The target is the ubiquinone biosynthesis protein COQ7 from Gammaproteobacteria.

Target sequence: MKEIERIIRVDHAGERGAIGIYSAQLIVARVLYKDLVPVLEAMLLHEREHYATFNRLLNSRRIRHCYGLGLWAFGGAVLGTLTALLGRNAIWVCTNSIETTVLHHLEWQLVFLNKHDAEAYAAVLSIKSDEEEHREMGRSNGKESFLYKPIFWLVQRSTEFAIWLSTKL

Starting minibinder: MDFFKRAIDILKELKKGASPSGKIKIEFLISLVKLDKTVVYYSLDDEKLEKAAEKAVKDLFKAYKKFRKQMKKELAQ

In silico complex, binder last:
């Protein structure tokens, strides 16, 4: 019961953070990387839909949202702005890193929810394919090089910390 | 409480005592906070986000260009 509520709360907060990331990247890309605008718009639309899905679950079950929801929106905006200023490859590396980390957590959540909550299971499953698509776009469009490894690792560690902290808030 | 207003006010006070290179860095931080405020307030609606972000993006690019030039100087020394 409490673990199910925590999963929904954490995923809801994560989607708000992702909205911040892709929104910031999009507004910078409209000036610097016009070819990325359609892809970033599609990703942002998916994250807004995911957010709405978890928002409906929170509301229908009277589960409180994460106390740090505004913090994740702000942190996402900062990360999105900085990666976009670093270049188009930093955008893709950021996407690959975030989605790889998030997908690991979704896999665990699905195993747990399959046993305990069919509605929450369906909600998490419904976003998984979009997140896999986003990761593949980041991985296949991102240029692997020594210079971008620190960005991948920093984003991954930051994402793990944010997820961990969201379980506490 | 207006978190963004407080952050901007603090940065403006720090700017008053800063060196010329420090002022450039603080101006960049202020422009980042203003852009990120716009994202936090409007990112759930694409039309509102684009409209609200126009000035903030322009100001960010001006500050970023100065910041990048200043960082190049410091790394060359």
């Amino acid at each position: 019961m409490k673990e199910i509520e925590r999963i929904i709360r954490v995923d809801h907060a994560g989607e708000r953070g992702a909205i911040g990331i892709y929104s910031a990247q999009l507004i910078v890309a409209r000036v610097l990387y016009k070819d990325l605008v359609p892809v970033l718009e599609a990703m942002l639309l998916h994250e807004r839909e995911h957010y709405a899905t978890f928002n409906r679950l929170l509301n229908s079950r009277r589960i409180r949202h994460c106390y740090g929801l505004g913090l994740w929106a702000f942190g996402g905006a900062v990360l999105g702005t900085l990666t976009a200023l670093l270049g188009r490859n930093a955008i893709w590396v950021c996407t690959n890193s975030i989605e790889t980390t998030v997908l690991h957590h979704l896999e665990w959540q699905l195993v747990f929810l399959n046993k305990h909550d069919a509605e929450a299971y369906a909600a998490v499953l419904s976003i998984k394919s979009d997140e896999e698509e986003h990761r593949e776009m980041g991985r296949s469009n991102g240029k692997e090089s020594f210079l971008y490894k620190p960005i991948f690792w920093l984003v991954q560690r930051s994402t793990e910390f944010a997820i961990w902290l969201s379980t506490k808030l | 409480m207006d978190f963004f207003k407080r952050a901007i006010d603090i940065l403006k006070e720090l700017k008053k005592g800063a060196s010329p290179s420090g002022k450039i860095k603080i101006e960049f931080l202020i422009s980042l906070v203003k852009l990120d405020k716009t994202v936090v307030y409007y990112s759930l609606d694409d039309e509102k986000l684009e409209k609200a972000a126009e000035k903030a993006v322009k100001d960010l690019f001006k500050a970023y260009k100065k910041f990048r030039k200043q960082m190049k100087k410091e790394l060359a020394q």

All structures and binding changes here are computed predictions, not lab measurements.

Round 1 makes D46E+V57A in the starting design, and the variant is predicted to be the stronger binder. Asp46, on the binder's third helix, forms a salt bridge with target Arg30 but sits near the negative target Glu41. Glu46 leaves both and just grazes target Arg48. Further along that helix, Val57 rests against target Ile27, whereas the smaller Ala57 only brushes target Ile27 and Val31. These lighter contacts don't explain the gain, and neither substitution can be credited alone. The pair becomes the baseline.

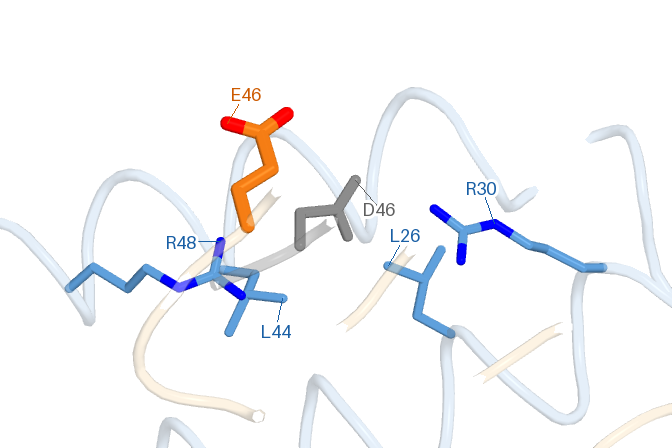
D46E with target Leu26, Arg30, Leu44 and Arg48, showing the old side chain in gray, the new one in orange and target residues in blue. Only one of the repeated predictions is pictured each time, with dashes for its possible hydrogen bonds; the discussion ignores those that don't recur across predictions.

Round 2 tries D36L+V39M, and modelled binding moves sharply downward from the baseline. Both positions are on the binder's second helix, where Asp36 lies against target Ala77 and Val78 and hydrogen-bonds to Thr81, while Val39 fits against target Gly20, Ser23, Ala24 and Ala77. The variant cannot be placed reliably. Such small target residues let the helix come close, so methionine may lack room, though the leucine could also be responsible.

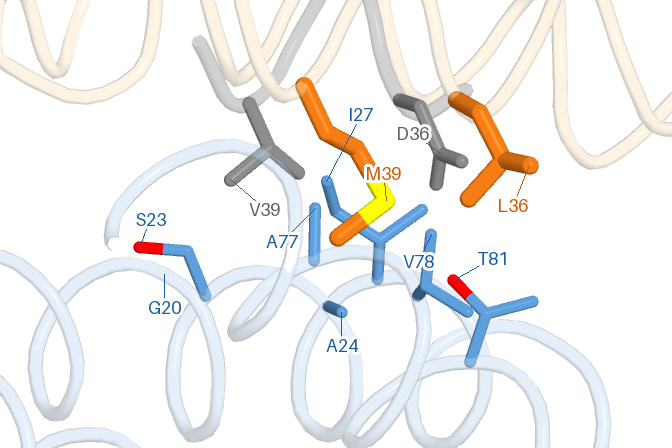
D36L+V39M with target Gly20, Ser23, Ala24, Ile27, Ala77, Val78 and Thr81.

In round 3, F4K likely loses to the baseline on predicted binding, and by a wide margin. Phe4, on the binder's first helix, packs against target Phe74, and with lysine there no dependable complex emerges. Trading an aromatic ring for a flexible, charged chain probably removes important nonpolar packing.

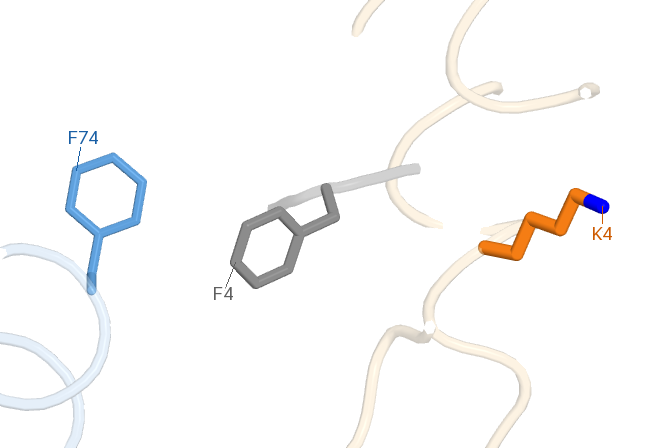
F4K overlaid on the earlier design's pose, beside target Phe74.

With L44D in round 4, predicted affinity falls steeply. Binder Leu44, in the loop between the second and third helices, nestles among target Arg16, Ile19 and Tyr51 and makes a backbone hydrogen bond to target Arg48. The aspartate variant has no trustworthy pose. Two nearby arginines might seem to invite an acid, but arginine also has a nonpolar stem, and this spot appears to want hydrophobic bulk.

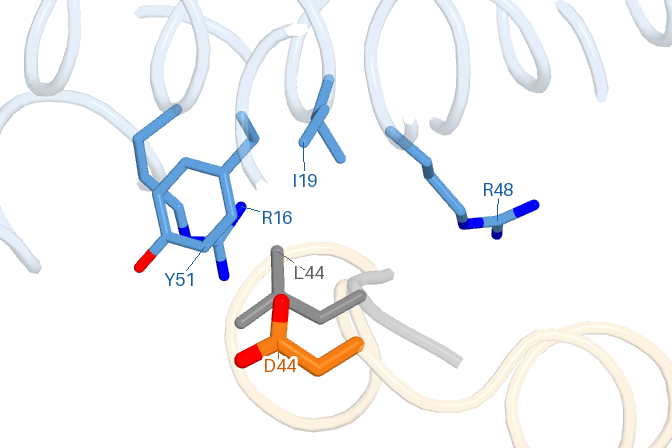
L44D overlaid on the earlier design's pose, with target Arg16, Ile19, Arg48 and Tyr51.

Round 5 gives the V39K+D45F variant, which is expected to associate with the target far less readily than the baseline. Its placement is too uncertain to read new contacts. Lysine brings length and charge to the snug site of binder Val39, while phenylalanine replaces a loop aspartate that only skims target Arg48. Both variants with a longer residue at 39 fare badly, which suggests a size limit, but each carries a second substitution.

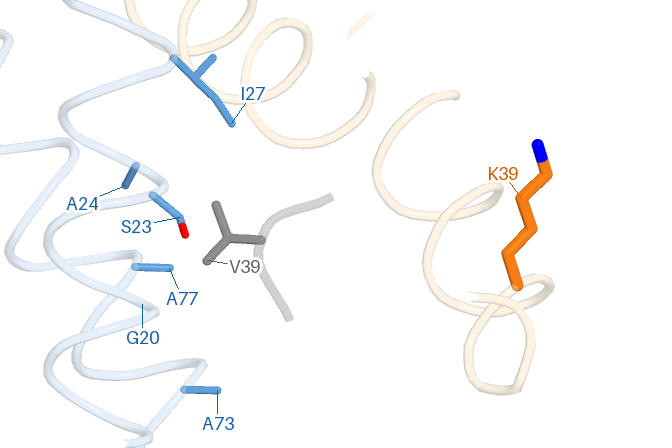
V39K overlaid on the earlier design's pose, with target Gly20, Ser23, Ala24, Ile27, Ala73 and Ala77.

Round 6 builds L60F from the baseline, and it is predicted to be a much stronger binder. Leu60, on the binder's third helix, hardly reaches target Val28, whereas Phe60 packs against target Leu85. Other contacts form too: binder Leu32 with target Thr81, binder Asp36 with target Phe74, and binder Phe61 with target Val28. The larger ring plausibly fills spare hydrophobic space and helps seat both helices. L60F joins the baseline.

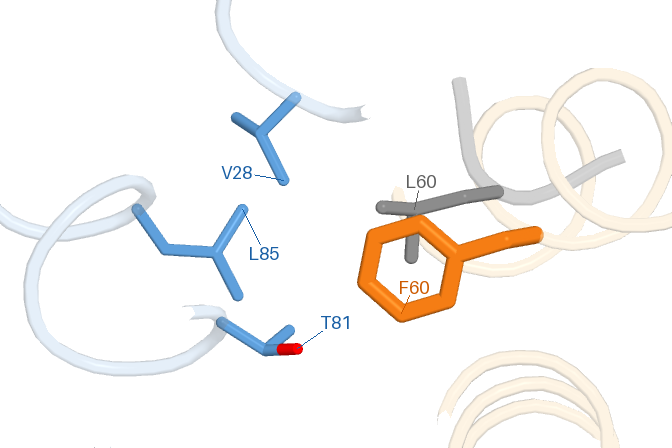
L60F with target Val28, Thr81 and Leu85.

After F61K in round 7, computed binding moves upward. Binder Phe61 touches target Val28, Val31 and Leu32, and Lys61 keeps only Val31. On the second helix, binder Phe28 and Leu32 now reach target Leu85, and binder Leu35 reaches target Ala24. The round 6 contacts with target Thr81 and Phe74 drop away, as does a close approach between binder Glu46 and the like-charged target Glu41. Adjacent rings at 60 and 61 may compete for one patch, while lysine can offer its stem and leave its charge in water. F61K is carried forward.

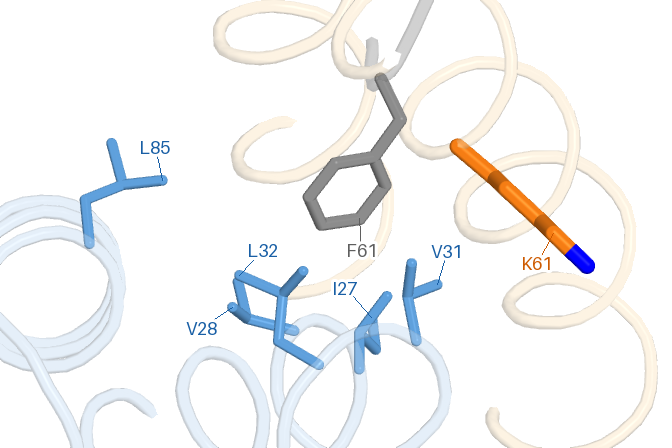
F61K with target Ile27, Val28, Val31, Leu32 and Leu85.

Round 8 tests S43D, which likely ties with the baseline on predicted binding. Ser43, in the binder's loop, hydrogen-bonds to target Arg16 and, through the backbone, to target Arg48. Asp43 keeps the Arg48 bond, forms a salt bridge with Arg16, touches target Ile19 and hydrogen-bonds to the backbone of target Gly20. However, binder Val40 loses its backbone bond to Arg16 and its packing against target Ala73 and Phe74. The gains and losses seem to cancel, and Ser43 stays.

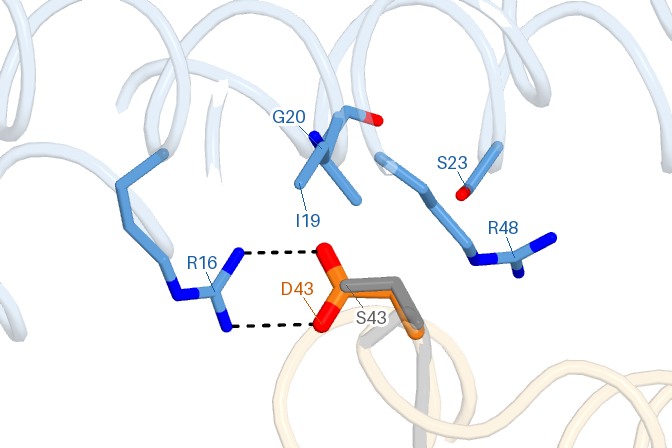
S43D with target Arg16, Ile19, Gly20, Ser23 and Arg48.

When round 9 makes S43M, predicted affinity slips. Met43 lies against target Arg16, Ile19 and Ala73 and retains the backbone bond to target Arg48, but gives up serine's hydrogen bond to Arg16. Binder Val40 loses the same contacts as in round 8. A reasonable reading is that both larger residues displace Val40, and only aspartate compensates with polar interactions.

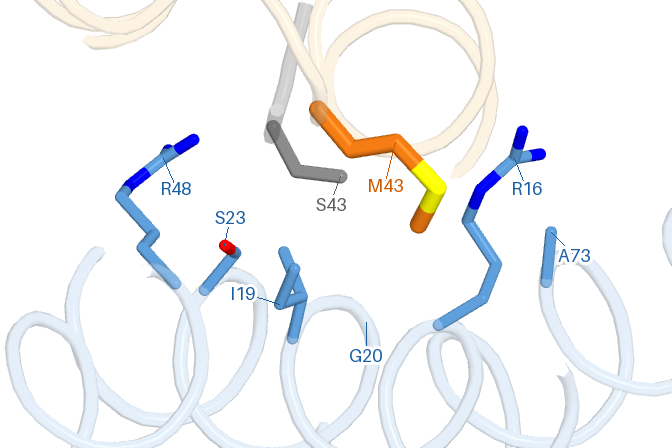
S43M with target Arg16, Ile19, Gly20, Ser23, Arg48 and Ala73.

The F4D variant of round 10 is modelled as associating much less readily than the baseline. Asp4 scarcely reaches target Phe74, and binder Asp36 loses its hydrogen bond to target Thr81. Since either charge at position 4 is costly, the likely common cause is loss of the ring, which may also support the binder's own fold.

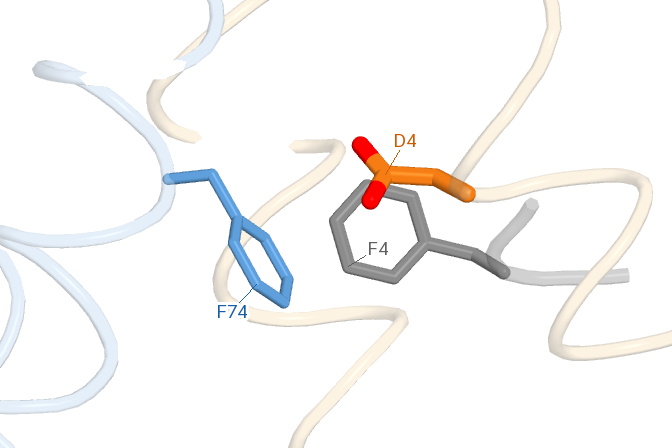
F4D beside target Phe74.

Round 11 builds F3Y from the baseline, and the predicted binding is neither stronger nor weaker. Binder Phe3 also leans on target Phe74, while Tyr3 makes no consistent contact with the target. That contact therefore looks dispensable, at least when the residue remains aromatic. The baseline keeps Phe3.

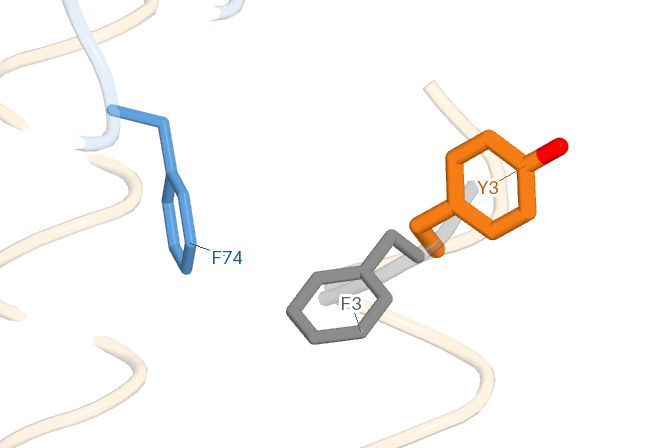
F3Y beside target Phe74.

With E46I+F60L in round 12, modelled binding moves downward. In the current baseline, binder Phe60 spans target Val28, Val31, Leu32 and Leu85, but leucine reaches only the two valines. Ile46 packs against target Arg48, which Glu46 only grazes, while binder Leu44 loses its backbone bond to that arginine and binder Val40 loses target Ala73. Reduced coverage at 60 would agree with round 6, although a cost from Ile46 cannot be excluded.

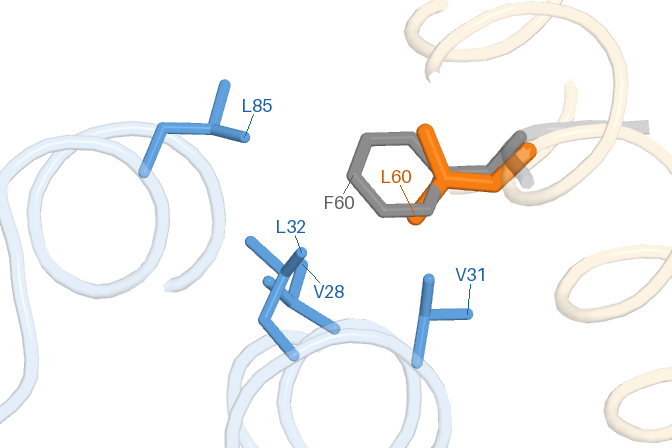
F60L with target Val28, Val31, Leu32 and Leu85.

In round 13, F28E likely loses heavily to the baseline on predicted binding. Phe28, on the binder's second helix, covers target Leu85, and the glutamate variant finds no reliable docking arrangement. A carboxylate is costly to pull out of water and gets no polar partner from a leucine side chain, which may account for the drop.

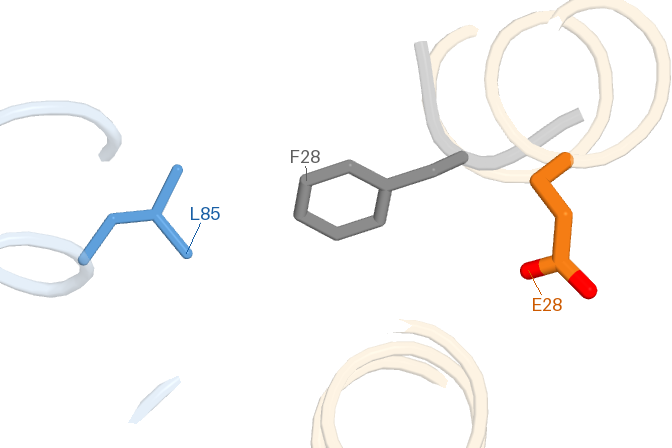
F28E overlaid on the earlier design's pose, beside target Leu85.

Round 14 makes D36V, and predicted affinity is preserved. Val36 gives up the hydrogen bond to target Thr81, keeps target Ala77 and Val78, and adds target Phe74. Elsewhere, binder Val40 loses target Ala73 and binder Leu44 loses its backbone bond to target Arg48. Nonpolar packing apparently can replace the Thr81 bond, so losing that bond is unlikely to explain round 2 by itself. Asp36 stays.

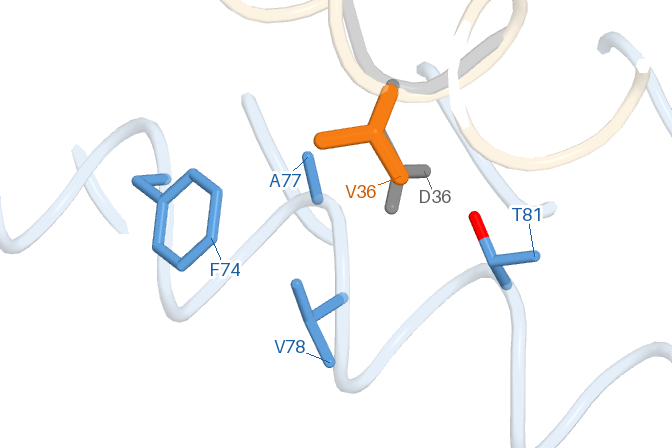
D36V with target Phe74, Ala77, Val78 and Thr81.

Round 15 restores a starting residue with E46D, and the variant is expected to associate as readily as the baseline. Asp46 packs against target Arg48 and forms a salt bridge with it, while binder Leu44 loses its backbone bond to the same residue, perhaps an even trade. The tie hints that V57A mattered in round 1, though the surrounding design has since changed. Glu46 is retained.

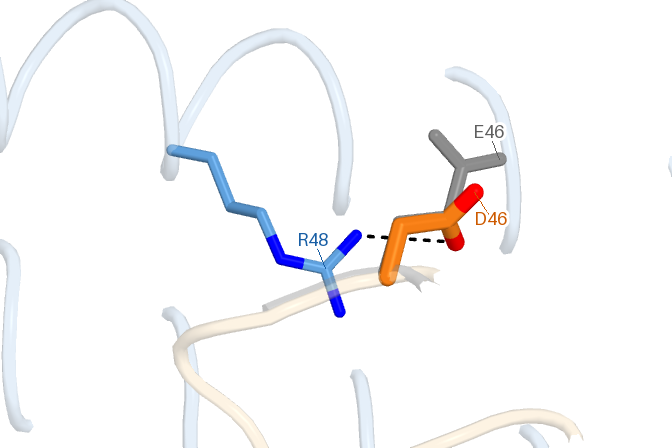
E46D beside target Arg48.

Round 16 builds L32A+D36L from the baseline, giving a far weaker binder in the prediction. No pose is dependable enough to inspect. Alanine probably cannot reach target Leu85 as binder Leu32 does, and Leu36 may be too large for the site by target Ala77, Val78 and Thr81 that accepts aspartate or valine. Both D36L variants do poorly, but neither isolates it.

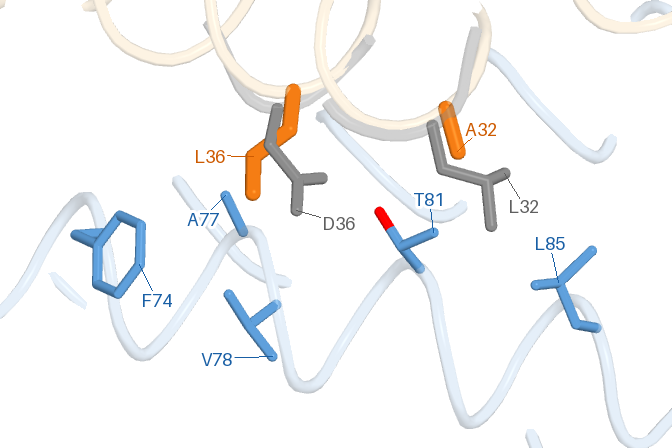
L32A+D36L overlaid on the earlier design's pose, with target Phe74, Ala77, Val78, Thr81 and Leu85.

After L44P in round 17, computed binding moves downward from the baseline. Pro44 holds on to target Arg16 and the backbone bond to target Arg48, but no longer reaches target Ile19 or Tyr51. New packing between binder Glu46 and Arg48 does not appear to make up for this. The penalty is milder than with aspartate, consistent with a short nonpolar residue doing part of leucine's job.

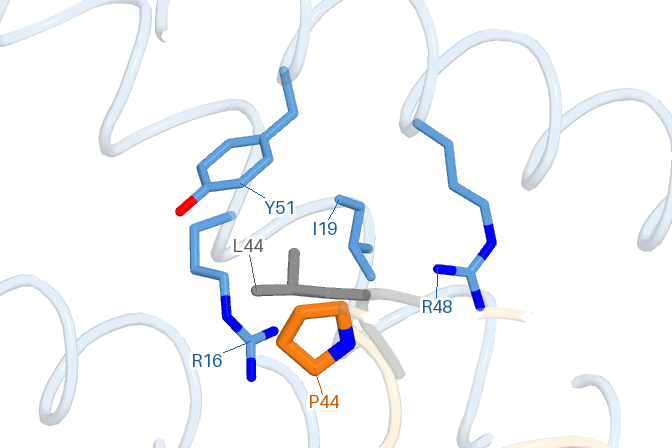
L44P with target Arg16, Ile19, Arg48 and Tyr51.

Round 18 tests Y64R, a likely tie with the baseline on predicted binding. On the binder's third helix, Arg64 rests against target Leu32 as Tyr64 does, presumably using its aliphatic stem. Binder Phe28 loses contact with target Leu85 at no evident cost, so the F28E result may reflect the added charge or a disturbed fold more than one missing contact. Tyr64 stays.

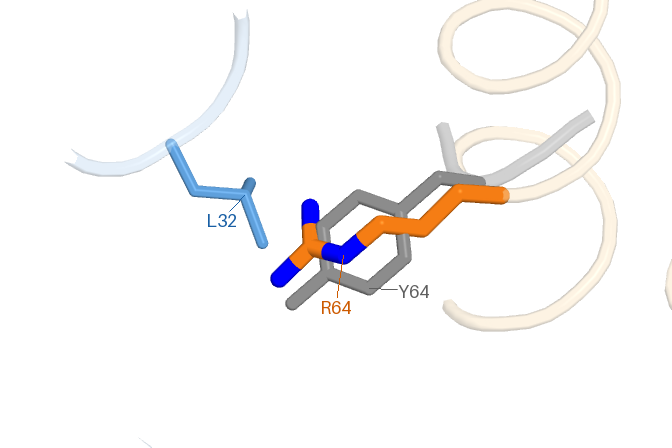
Y64R beside target Leu32.

The best design overall is the round 7 baseline, D46E+V57A+L60F+F61K, which has a confidently modelled interface and is predicted to bind far better than the start.

Final sequence: MDFFKRAIDILKELKKGASPSGKIKIEFLISLVKLDKTVVYYSLDEEKLEKAAEKAAKDFKKAYKKFRKQMKKELAQ

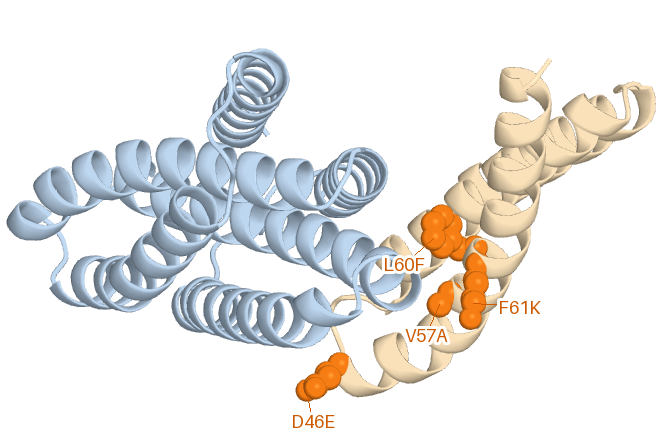
The whole final complex, with the target in pale blue, the binder in pale orange and the side chains that differ from the start as orange spheres.

For this target, the predictions favor a mostly nonpolar face with side chains sized to their sites. The clearest gain comes from phenylalanine at binder position 60, bridging target Val28, Val31, Leu32 and Leu85, and next to it lysine at 61 does better than a second ring. They also favor keeping binder Phe4 against target Phe74, binder Phe28 near target Leu85, and the full reach of binder Leu44 toward target Arg16, Ile19 and Tyr51. Every charged replacement tried at those three positions brings a large predicted loss.

Where the binder's second helix and loop approach the target, compact residues look safest: aspartate or valine at 36, and serine or aspartate rather than methionine at 43. Keeping binder Leu32, Val39 and Ala57 and avoiding leucine at 36 also fit the predictions, though that evidence comes from paired substitutions. There is more freedom at 3 (phenylalanine or tyrosine), 46 (either acid) and 64 (tyrosine or arginine). Avoid counting a new salt bridge as a gain in itself, since those added to target Arg16 and Arg48 each come with lost contacts nearby and leave predicted binding about where it was.